A binder at this site on a putative monooxygenase from Paracoccaceae faces a mixed chemical problem. Alanines, a leucine and a phenylalanine offer nonpolar surface, but they lie among acidic side chains, an arginine and exposed loop backbone. Covering the nonpolar parts means also accommodating polar groups that would otherwise bond to water.

Target sequence: MALTILAQVRAVSGTEDQTRAEMTKLLAPTRAEAGCLFYDFYADNNDPCLFLFFEEWESRAHLEAHLQSPHLQACRAATADLGLTWVVNELSKVE

Starting design, an antibody Fv: VH: QVQLVESGGGVVQPGRSLRLSCASSGFDFEDYSMHWVRQPPGKGLEWVAFIRSDSDRKYYSDSVKGRFTISRDNSKNTVYLQMNSLRAEDTALYYCARLDAIDDDGKIENYWGQGTLVTVSS VL: EIVLTQSPSSLSASVQDRVTITCRASQVIDITLAWFQQKPGKAPKLLIYAADKLVSGVPSRFRGSGSGTDFTLTISSLQPEDFATYYCQQKDRRSRTFGGGTKVDIK

Backbone model:
Amino acid sequence: MALTILAQVRAVSGTEDQTRAEMTKLLAPTRAEAGCLFYDFYADNNDPCLFLFFEEWESRAHLEAHLQSPHLQACRAATADLGLTWVVNELSKVE
Amino acid sequence: QVQLVESGGGVVQPGRSLRLSCASSGFDFEDYSMHWVRQPPGKGLEWVAFIRSDSDRKYYSDSVKGRFTISRDNSKNTVYLQMNSLRAEDTALYYCARLDAIDDDGKIENYWGQGTLVTVSS
Amino acid sequence: EIVLTQSPSSLSASVQDRVTITCRASQVIDITLAWFQQKPGKAPKLLIYAADKLVSGVPSRFRGSGSGTDFTLTISSLQPEDFATYYCQQKDRRSRTFGGGTKVDIK
Repeated sequence: MALTILAQVRAVSGTEDQTRAEMTKLLAPTRAEAGCLFYDFYADNNDPCLFLFFEEWESRAHLEAHLQSPHLQACRAATADLGLTWVVNELSKVE
Repeated sequence: QVQLVESGGGVVQPGRSLRLSCASSGFDFEDYSMHWVRQPPGKGLEWVAFIRSDSDRKYYSDSVKGRFTISRDNSKNTVYLQMNSLRAEDTALYYCARLDAIDDDGKIENYWGQGTLVTVSS
Repeated sequence: EIVLTQSPSSLSASVQDRVTITCRASQVIDITLAWFQQKPGKAPKLLIYAADKLVSGVPSRFRGSGSGTDFTLTISSLQPEDFATYYCQQKDRRSRTFGGGTKVDIK
């Protein structure tokens, strides 16, 4: 079953440009994964430290493969010292 | 074994309608998205439409948007393509496909049917 | 919209030749490119995804390379079963875009 994910990333002030750059590197390799149905990255128009991913995956197995991917592991390593805060929601469409 | 079998192709006049079916077996059809891809005789491949496992998301190429409707019946393991207002340029072999499959080892797989031929001519 | 331009549109080659096929995207697509093989009367077969990742069971003589806009499929030593038409394909979320194809004929 398809999964809908909204992932919020909050950067510490002063790290927002680096955070944006590292997260942007995820887009192409993630979109090339099997079962990545949708993967877009957003910056909040009012809060320069707030970023969001809107994601759709063919199945939980596909999402789990993504979470173990080399590009996600590289992103985690590159941002390990930035103090990022994540909020991740798995969503169901109400209507 | 995964199997996809298209049917419903034929010869029709421009402006008429045709409904294609794709019967599936060998996997849990209700869990997976399906595509239609077409190939005009002697020409290249063209993606046509997508439907998510729950029918909640449907997407179409610009060349067919507004004329074609993709649907599915998970109780029958079947995906459909309703083709209205057919044009000569819709003449093609129509494949159904599962393009986002992975095997038991997490490796990429694609599954395609044999195709069903649609000929639109006066 | 993204246009994929393959070249050459056709070529003739002998068994054991090295064959190179190119695909150019009209805008940067990074690595969201796949390669398919299609034999006459058969459905397409996926060879390579994510620009350079070989699908399980595909012979290692097939290699993909490139990123951004310029991509290459190389067959290092052409075999009789490799005479086919090859398509590049870009994955755009849930949709797909195909190149025009490259027919590889026996000389």

Nothing is measured in a laboratory: both the structures and the effects of edits are computed predictions. Binder residues are labelled heavy or light, and numbering is sequential along each chain rather than by an antibody scheme. Each round modifies the current lead, initially the starting design, and is compared with it.

## Round 1: heavy F50I

Binding to the target, given heavy F50I, is predicted to drop. The CDR-H2 phenylalanine rests against target L37, on a strand. With the smaller, branched isoleucine, the complex cannot be modelled reliably, so poorer packing is only a possible explanation. The starting design remains the current lead.

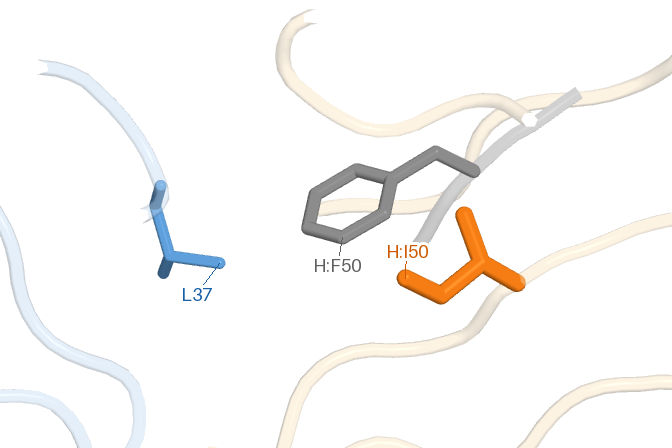
Heavy F50I beside target L37, with the old side chain in gray, the new one in orange and the target in blue. Dashes in these pictures mark polar contacts in a single prediction; some don't hold up in repeat predictions, and the text doesn't count them.

## Round 2: light I31G

It would seem that light I31G leaves predicted affinity lower. In CDR-L1, the isoleucine covers target A28, P29 and A32, a nonpolar helical patch. The glycine variant has no dependable bound arrangement, plausibly because it removes that cover and loosens the loop. Isoleucine stays.

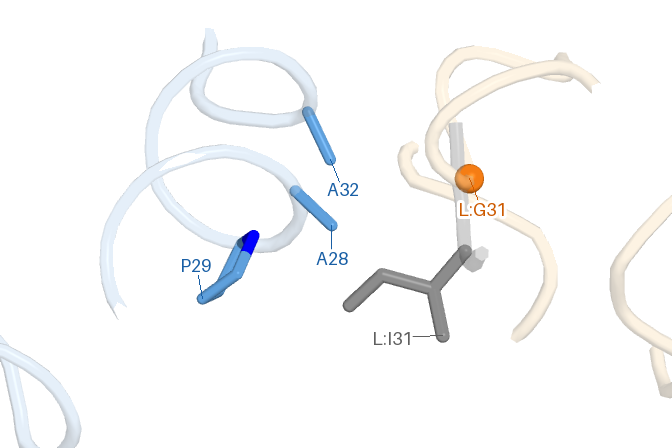
Light I31G with target A28, P29 and A32.

## Round 3: heavy S53Y + I108Y

With heavy S53Y + I108Y, the modelled association seems to deteriorate. Heavy S53 in CDR-H2 only grazes target M1 and A2, while heavy I108 in CDR-H3 lies against target A34. The tyrosines may be too bulky, but the binder's placement becomes uncertain and neither edit can be singled out. Both are discarded.

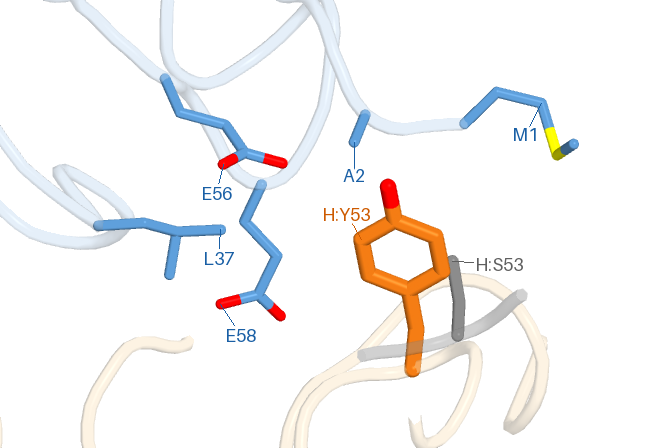
Heavy S53Y with target M1, A2, L37, E56 and E58.

## Round 4: heavy D56G + light R94Y

Given heavy D56G + light R94Y, predicted binding rises. Glycine in CDR-H2 gives up the aspartate's packing and salt bridge with target K93. In CDR-L3, light R94 contacts target L37 and F38 and pairs with target E56; tyrosine keeps the L37 contact and hydrogen-bonds to E56 instead. A ring tipped with a hydroxyl plausibly suits this junction of nonpolar and acidic surface, although the two edits' contributions cannot be separated here.

Elsewhere, heavy I102 gains contact with target A61, while heavy F50 leaves target L37 and light I31 leaves target P29. Both edits enter the current lead.

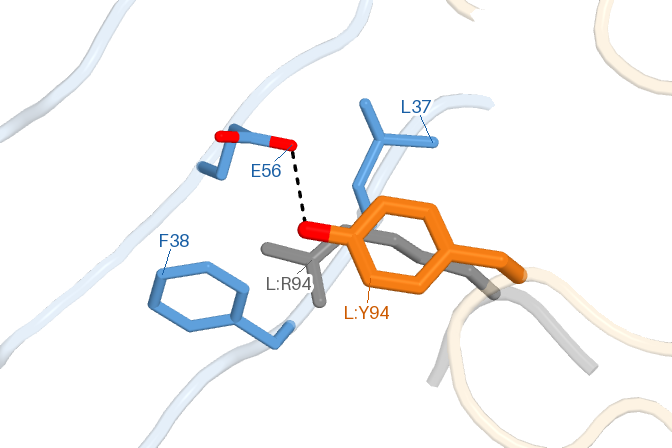
Light R94Y with target L37, F38 and E56.

## Round 5: heavy S33T + R52Y

Heavy S33T + R52Y appears to leave computed affinity far lower. In CDR-H1, threonine retains the backbone hydrogen bond to target E58 but replaces serine's side-chain bond with packing. In CDR-H2, tyrosine trades arginine's salt bridge to target E56 for a hydrogen bond, and touches target L37 instead of A2.

Heavy S53 gains a bond to target A2, but heavy D100 and light K91 lose theirs to target G35 and C36, and light R93 approaches the similarly charged target R31. This wider rearrangement may contribute to the loss. Neither edit is kept.

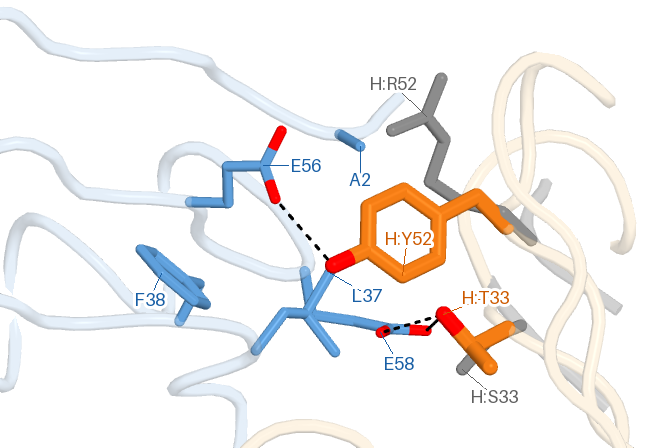
Heavy S33T + R52Y with target A2, L37, F38, E56 and E58.

## Round 6: heavy D31R + D100S

With heavy D31R + D100S, association is predicted to deteriorate. Heavy D31 in CDR-H1 hydrogen-bonds to the backbone of target M1, whereas arginine merely brushes target E58, S59 and A61. Heavy D100 in CDR-H3 bonds to target G35 and H62, whereas serine only skims target A34. Exchanging defined bonds for glancing contacts is a likely cost at either position. The current lead is unchanged.

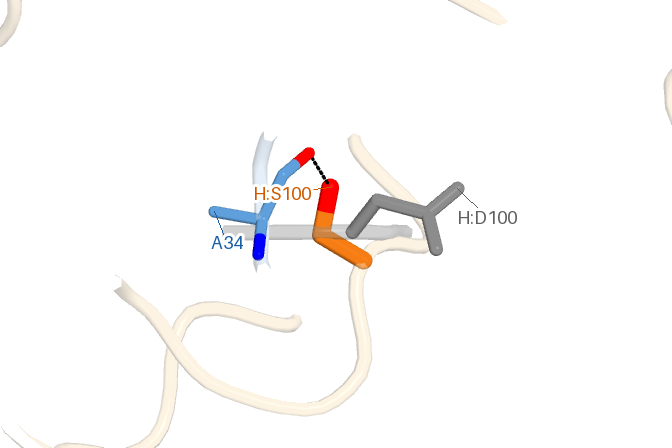
Heavy D100S near target A34, with the old binder superimposed on the new pose.

## Round 7: heavy D31W + I102W

Predicted binding, given heavy D31W + I102W, drops sharply. Heavy W31 forfeits the bond to target M1. In CDR-H3, heavy W102 keeps isoleucine's contacts with target A61 and H62 and extends along the helix to A65, but heavy D100 loses its bond to target G35. The added surface apparently fails to repay the lost hydrogen bonds, and the pair is rejected.

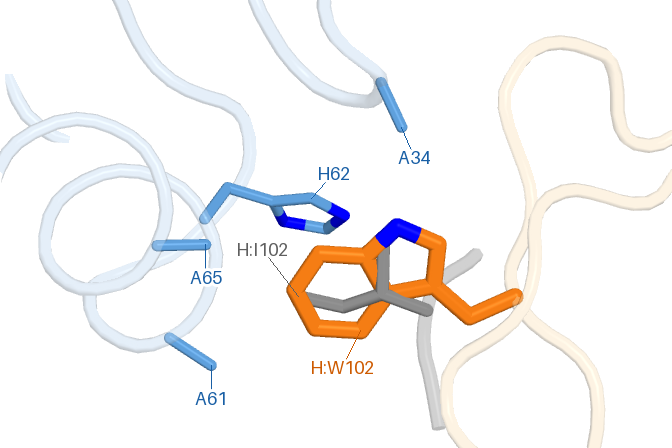
Heavy I102W with target A34, A61, H62 and A65.

## Round 8: heavy I102V

It would seem that heavy I102V leaves predicted affinity lower. One carbon smaller, valine no longer sits against target A61 and H62 and only just reaches A34 and H62. The bond from heavy D100 to target G35 again disappears, suggesting that isoleucine's size helps seat this stretch of CDR-H3. Isoleucine is retained.

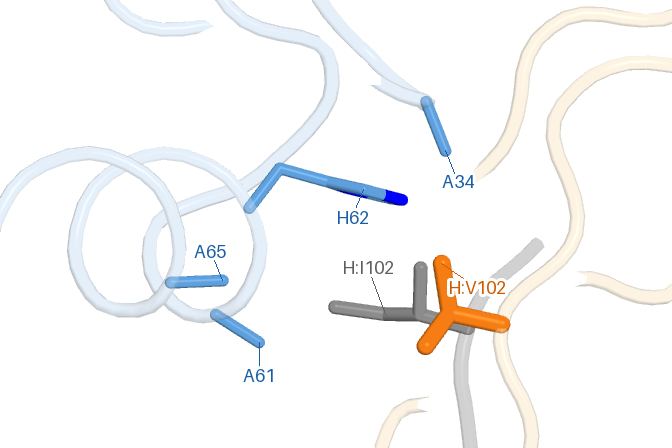
Heavy I102V with target A34, A61, H62 and A65.

## Round 9: light Y94V

With light Y94V, the modelled association seems to weaken. Valine still meets target L37 but has no hydroxyl to offer target E56. A new bond from light K91 to the backbone of target R31 apparently does not compensate. This single edit suggests that the position benefits from reach and a polar tip, and tyrosine stays.

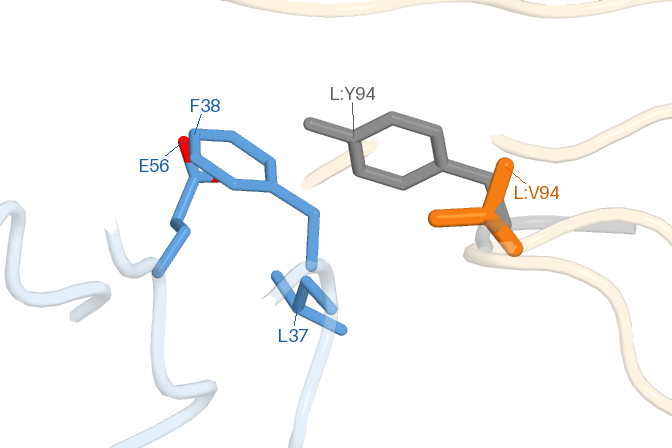
Light Y94V with target L37, F38 and E56.

## Round 10: heavy S53I + light D30S

Given heavy S53I + light D30S, binding is predicted to fall steeply. Isoleucine adds bulk where heavy S53 lies near target M1 and A2, and serine removes the charge of light D30, a CDR-L1 residue touching target A28. No reliable complex emerges to show which change matters. Neither is carried forward.

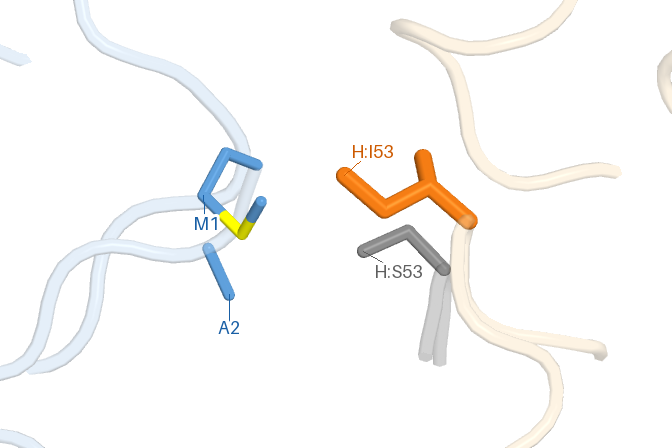
Heavy S53I with target M1 and A2.

## Round 11: heavy S33R + D100G

Heavy S33R + D100G would seem to leave computed affinity much lower. In the current lead, heavy S33 hydrogen-bonds to target E58, and heavy D100 to target G35 and H62. Although arginine complements the glutamate's charge, it may not fit, and glycine may make CDR-H3 too flexible. Both ideas remain conjecture because the variant cannot be placed with confidence. The current lead stands.

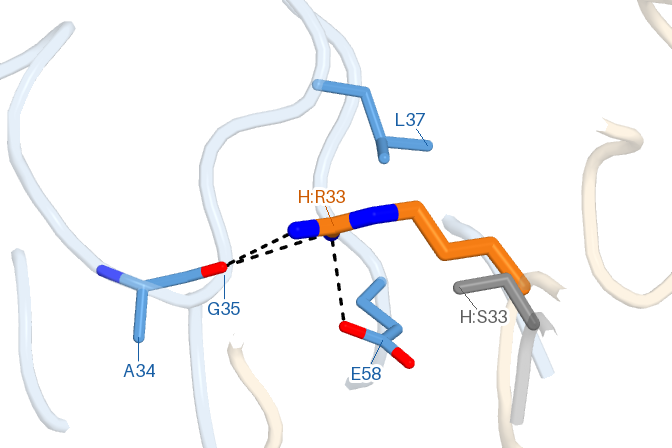
Heavy S33R with target A34, G35, L37 and E58.

## Round 12: light D30R + R93W

With light D30R + R93W, predicted association deteriorates greatly. Light R30 loses the aspartate's contact with target A28 and finds no lasting partner. In CDR-L3, tryptophan keeps contact with target F38 and adds R31 and Y39, but sacrifices the salt bridge to target D40. Heavy D100 and I102 also disengage from target G35 and A61, respectively. Extra aromatic packing seems a poor exchange for these losses, and both edits are dropped.

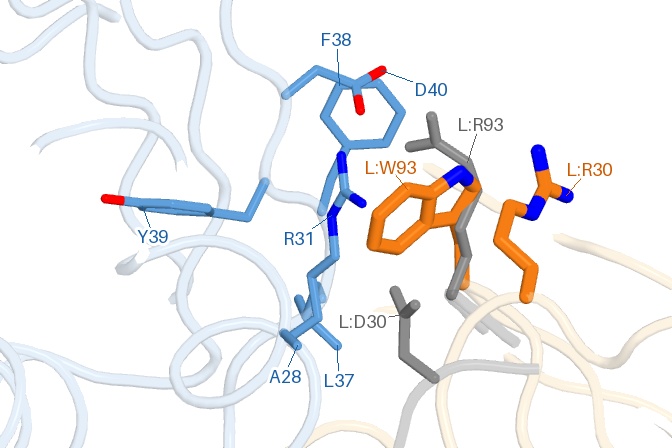
Light D30R + R93W with target A28, R31, L37, F38, Y39 and D40.

## Round 13: heavy R52T + light Y94R

Computed binding, given heavy R52T + light Y94R, drops markedly. The pair replaces two partners of target E56 at once: the salt-bridging heavy R52 and the hydrogen-bonding light Y94. Arginine at light 94 pairs with that glutamate in the starting design, but this complex is too uncertain to show whether it does so again. The edits are set aside.

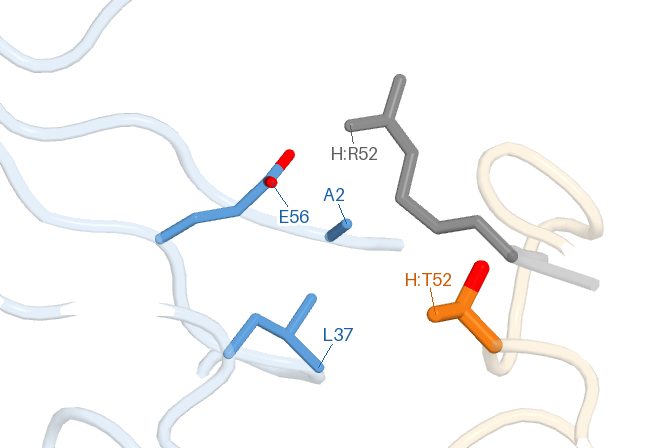
Heavy R52T with target A2, L37 and E56.

## Round 14: heavy R52I + D103N

It would seem that heavy R52I + D103N leaves predicted affinity higher. Isoleucine gives up target A2 and the salt bridge to E56, and settles against target L37, a natural partner for an aliphatic side chain. Heavy D103N removes a negative charge from CDR-H3, with no persistent target contact before or after.

Heavy S53 gains a bond to the backbone of target A2, heavy S33 now packs against target E58, and heavy D100 shifts its packing from target G35 to A34. Light K91 loses its bond to target C36. Nonpolar cover of the leucine may explain the gain, but an indirect contribution from heavy D103N cannot be excluded. Both edits join the current lead.

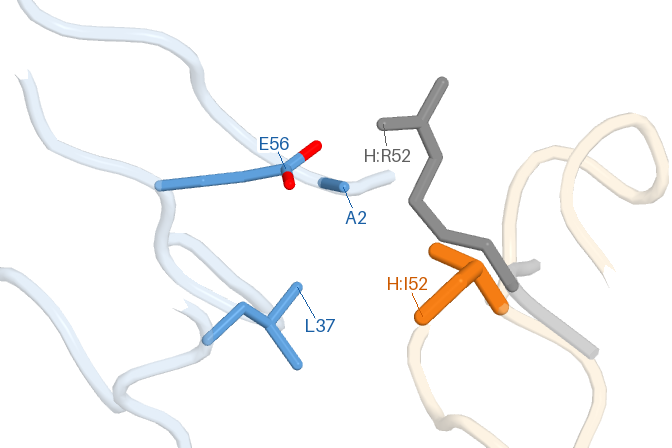
Heavy R52I with target A2, L37 and E56.

## Round 15: heavy L99M + D100K

With heavy L99M + D100K, the modelled association seems to worsen. In CDR-H3, methionine loses leucine's marginal contact with target E58. Lysine removes a negative charge near that glutamate while preserving contacts with target A34 and H62. Light K91 regains its bond to target C36 but stops packing against target A32. These contacts do not clearly explain the decline. Neither edit is retained.

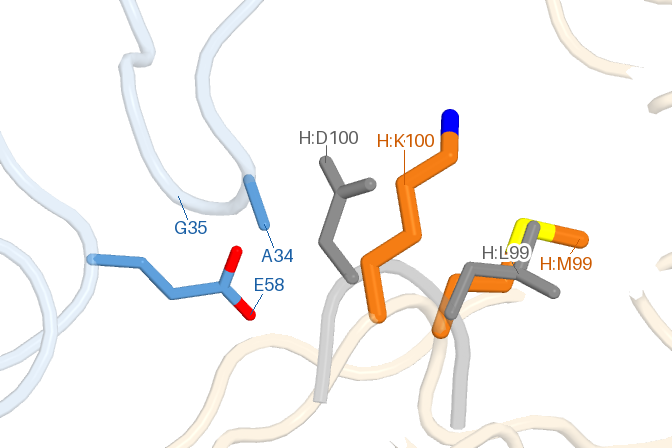
Heavy L99M + D100K with target A34, G35 and E58.

## Round 16: heavy S33V

Binding to the target, given heavy S33V, is predicted to rise substantially. Serine and valine both pack against target E58 and hydrogen-bond to it through their backbone, so the contacts alone do not explain the gain. Serine's hydroxyl no longer bonds to the glutamate at this stage, and valine may fill the space better without burying an unpaired polar group. The similarly shaped threonine of round 5 has a hydroxyl and comes with heavy R52Y, making it an imperfect comparison. Valine enters the current lead.

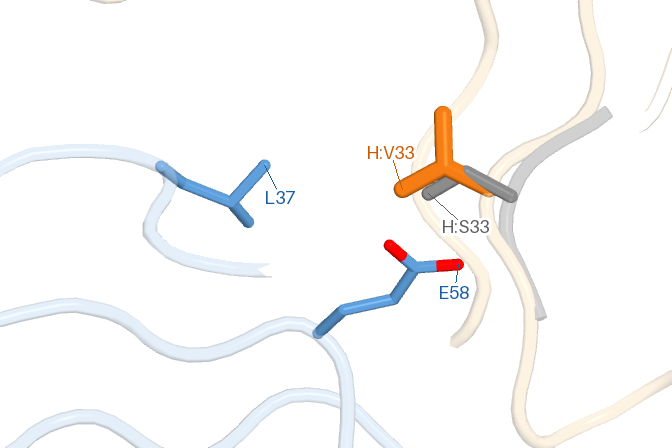
Heavy S33V with target L37 and E58.

## Round 17: heavy A101Y

Heavy A101Y appears to leave predicted affinity lower. The CDR-H3 alanine lightly touches target A34, E58 and H62, whereas tyrosine makes no consistent contact. The ring may be too large to face the target here, and alanine is kept.

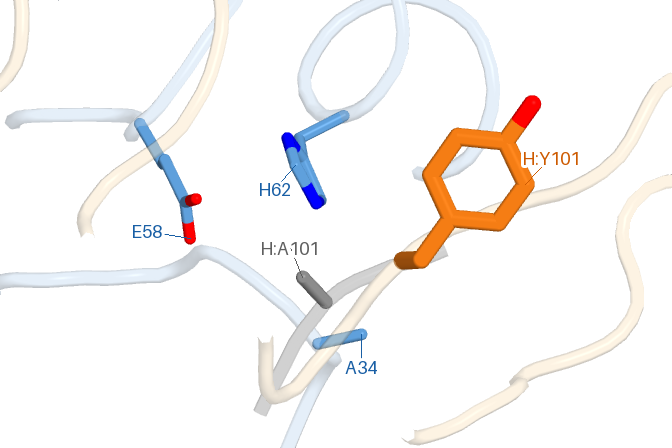
Heavy A101Y with target A34, E58 and H62.

## The final design

The best design comes from round 16 and is predicted to bind far better than the start. It carries heavy S33V + R52I + D56G + D103N and light R94Y.

Final sequence: VH: QVQLVESGGGVVQPGRSLRLSCASSGFDFEDYVMHWVRQPPGKGLEWVAFIISDSGRKYYSDSVKGRFTISRDNSKNTVYLQMNSLRAEDTALYYCARLDAINDDGKIENYWGQGTLVTVSS VL: EIVLTQSPSSLSASVQDRVTITCRASQVIDITLAWFQQKPGKAPKLLIYAADKLVSGVPSRFRGSGSGTDFTLTISSLQPEDFATYYCQQKDRYSRTFGGGTKVDIK

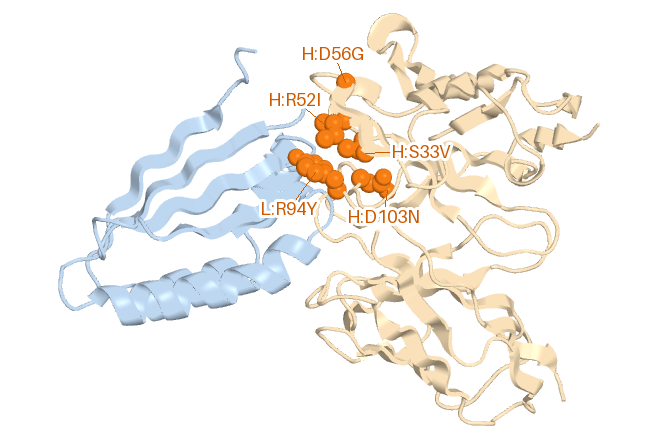
The final complex, with the target in pale blue, the binder in pale orange and side chains that differ from the start as orange spheres.

## What the predictions favor

On the heavy chain, the predictions favor moderately sized aliphatic side chains: V33 against target E58, I52 against target L37, I102 against target A61 and H62, and I108 against target A34. Short polar residues accompany them, with heavy D31, S53 and D100 bonding to the backbone of target M1, A2 and G35, respectively, the last through its own backbone.

On the light chain, I31 and T32 cover the target helix around A32, while light K91 bonds to the backbone of target R31 and E33. Light 94 favors tyrosine, which in the final complex touches target F38 and hydrogen-bonds to target E56. Salt bridges link light D30 to target R31, light R93 to target D40, and heavy R57 to target E56.

Single edits give the clearest support for heavy V33 and I102 and light I31 and Y94, and for retaining heavy F50 and A101. The predictions argue against shrinking those packing residues or placing a ring at heavy 101. Less certainly, because the evidence comes from paired edits, they also argue against replacing heavy D100 or introducing large aromatics at heavy 31, 52, 53, 102 and 108 or light 93.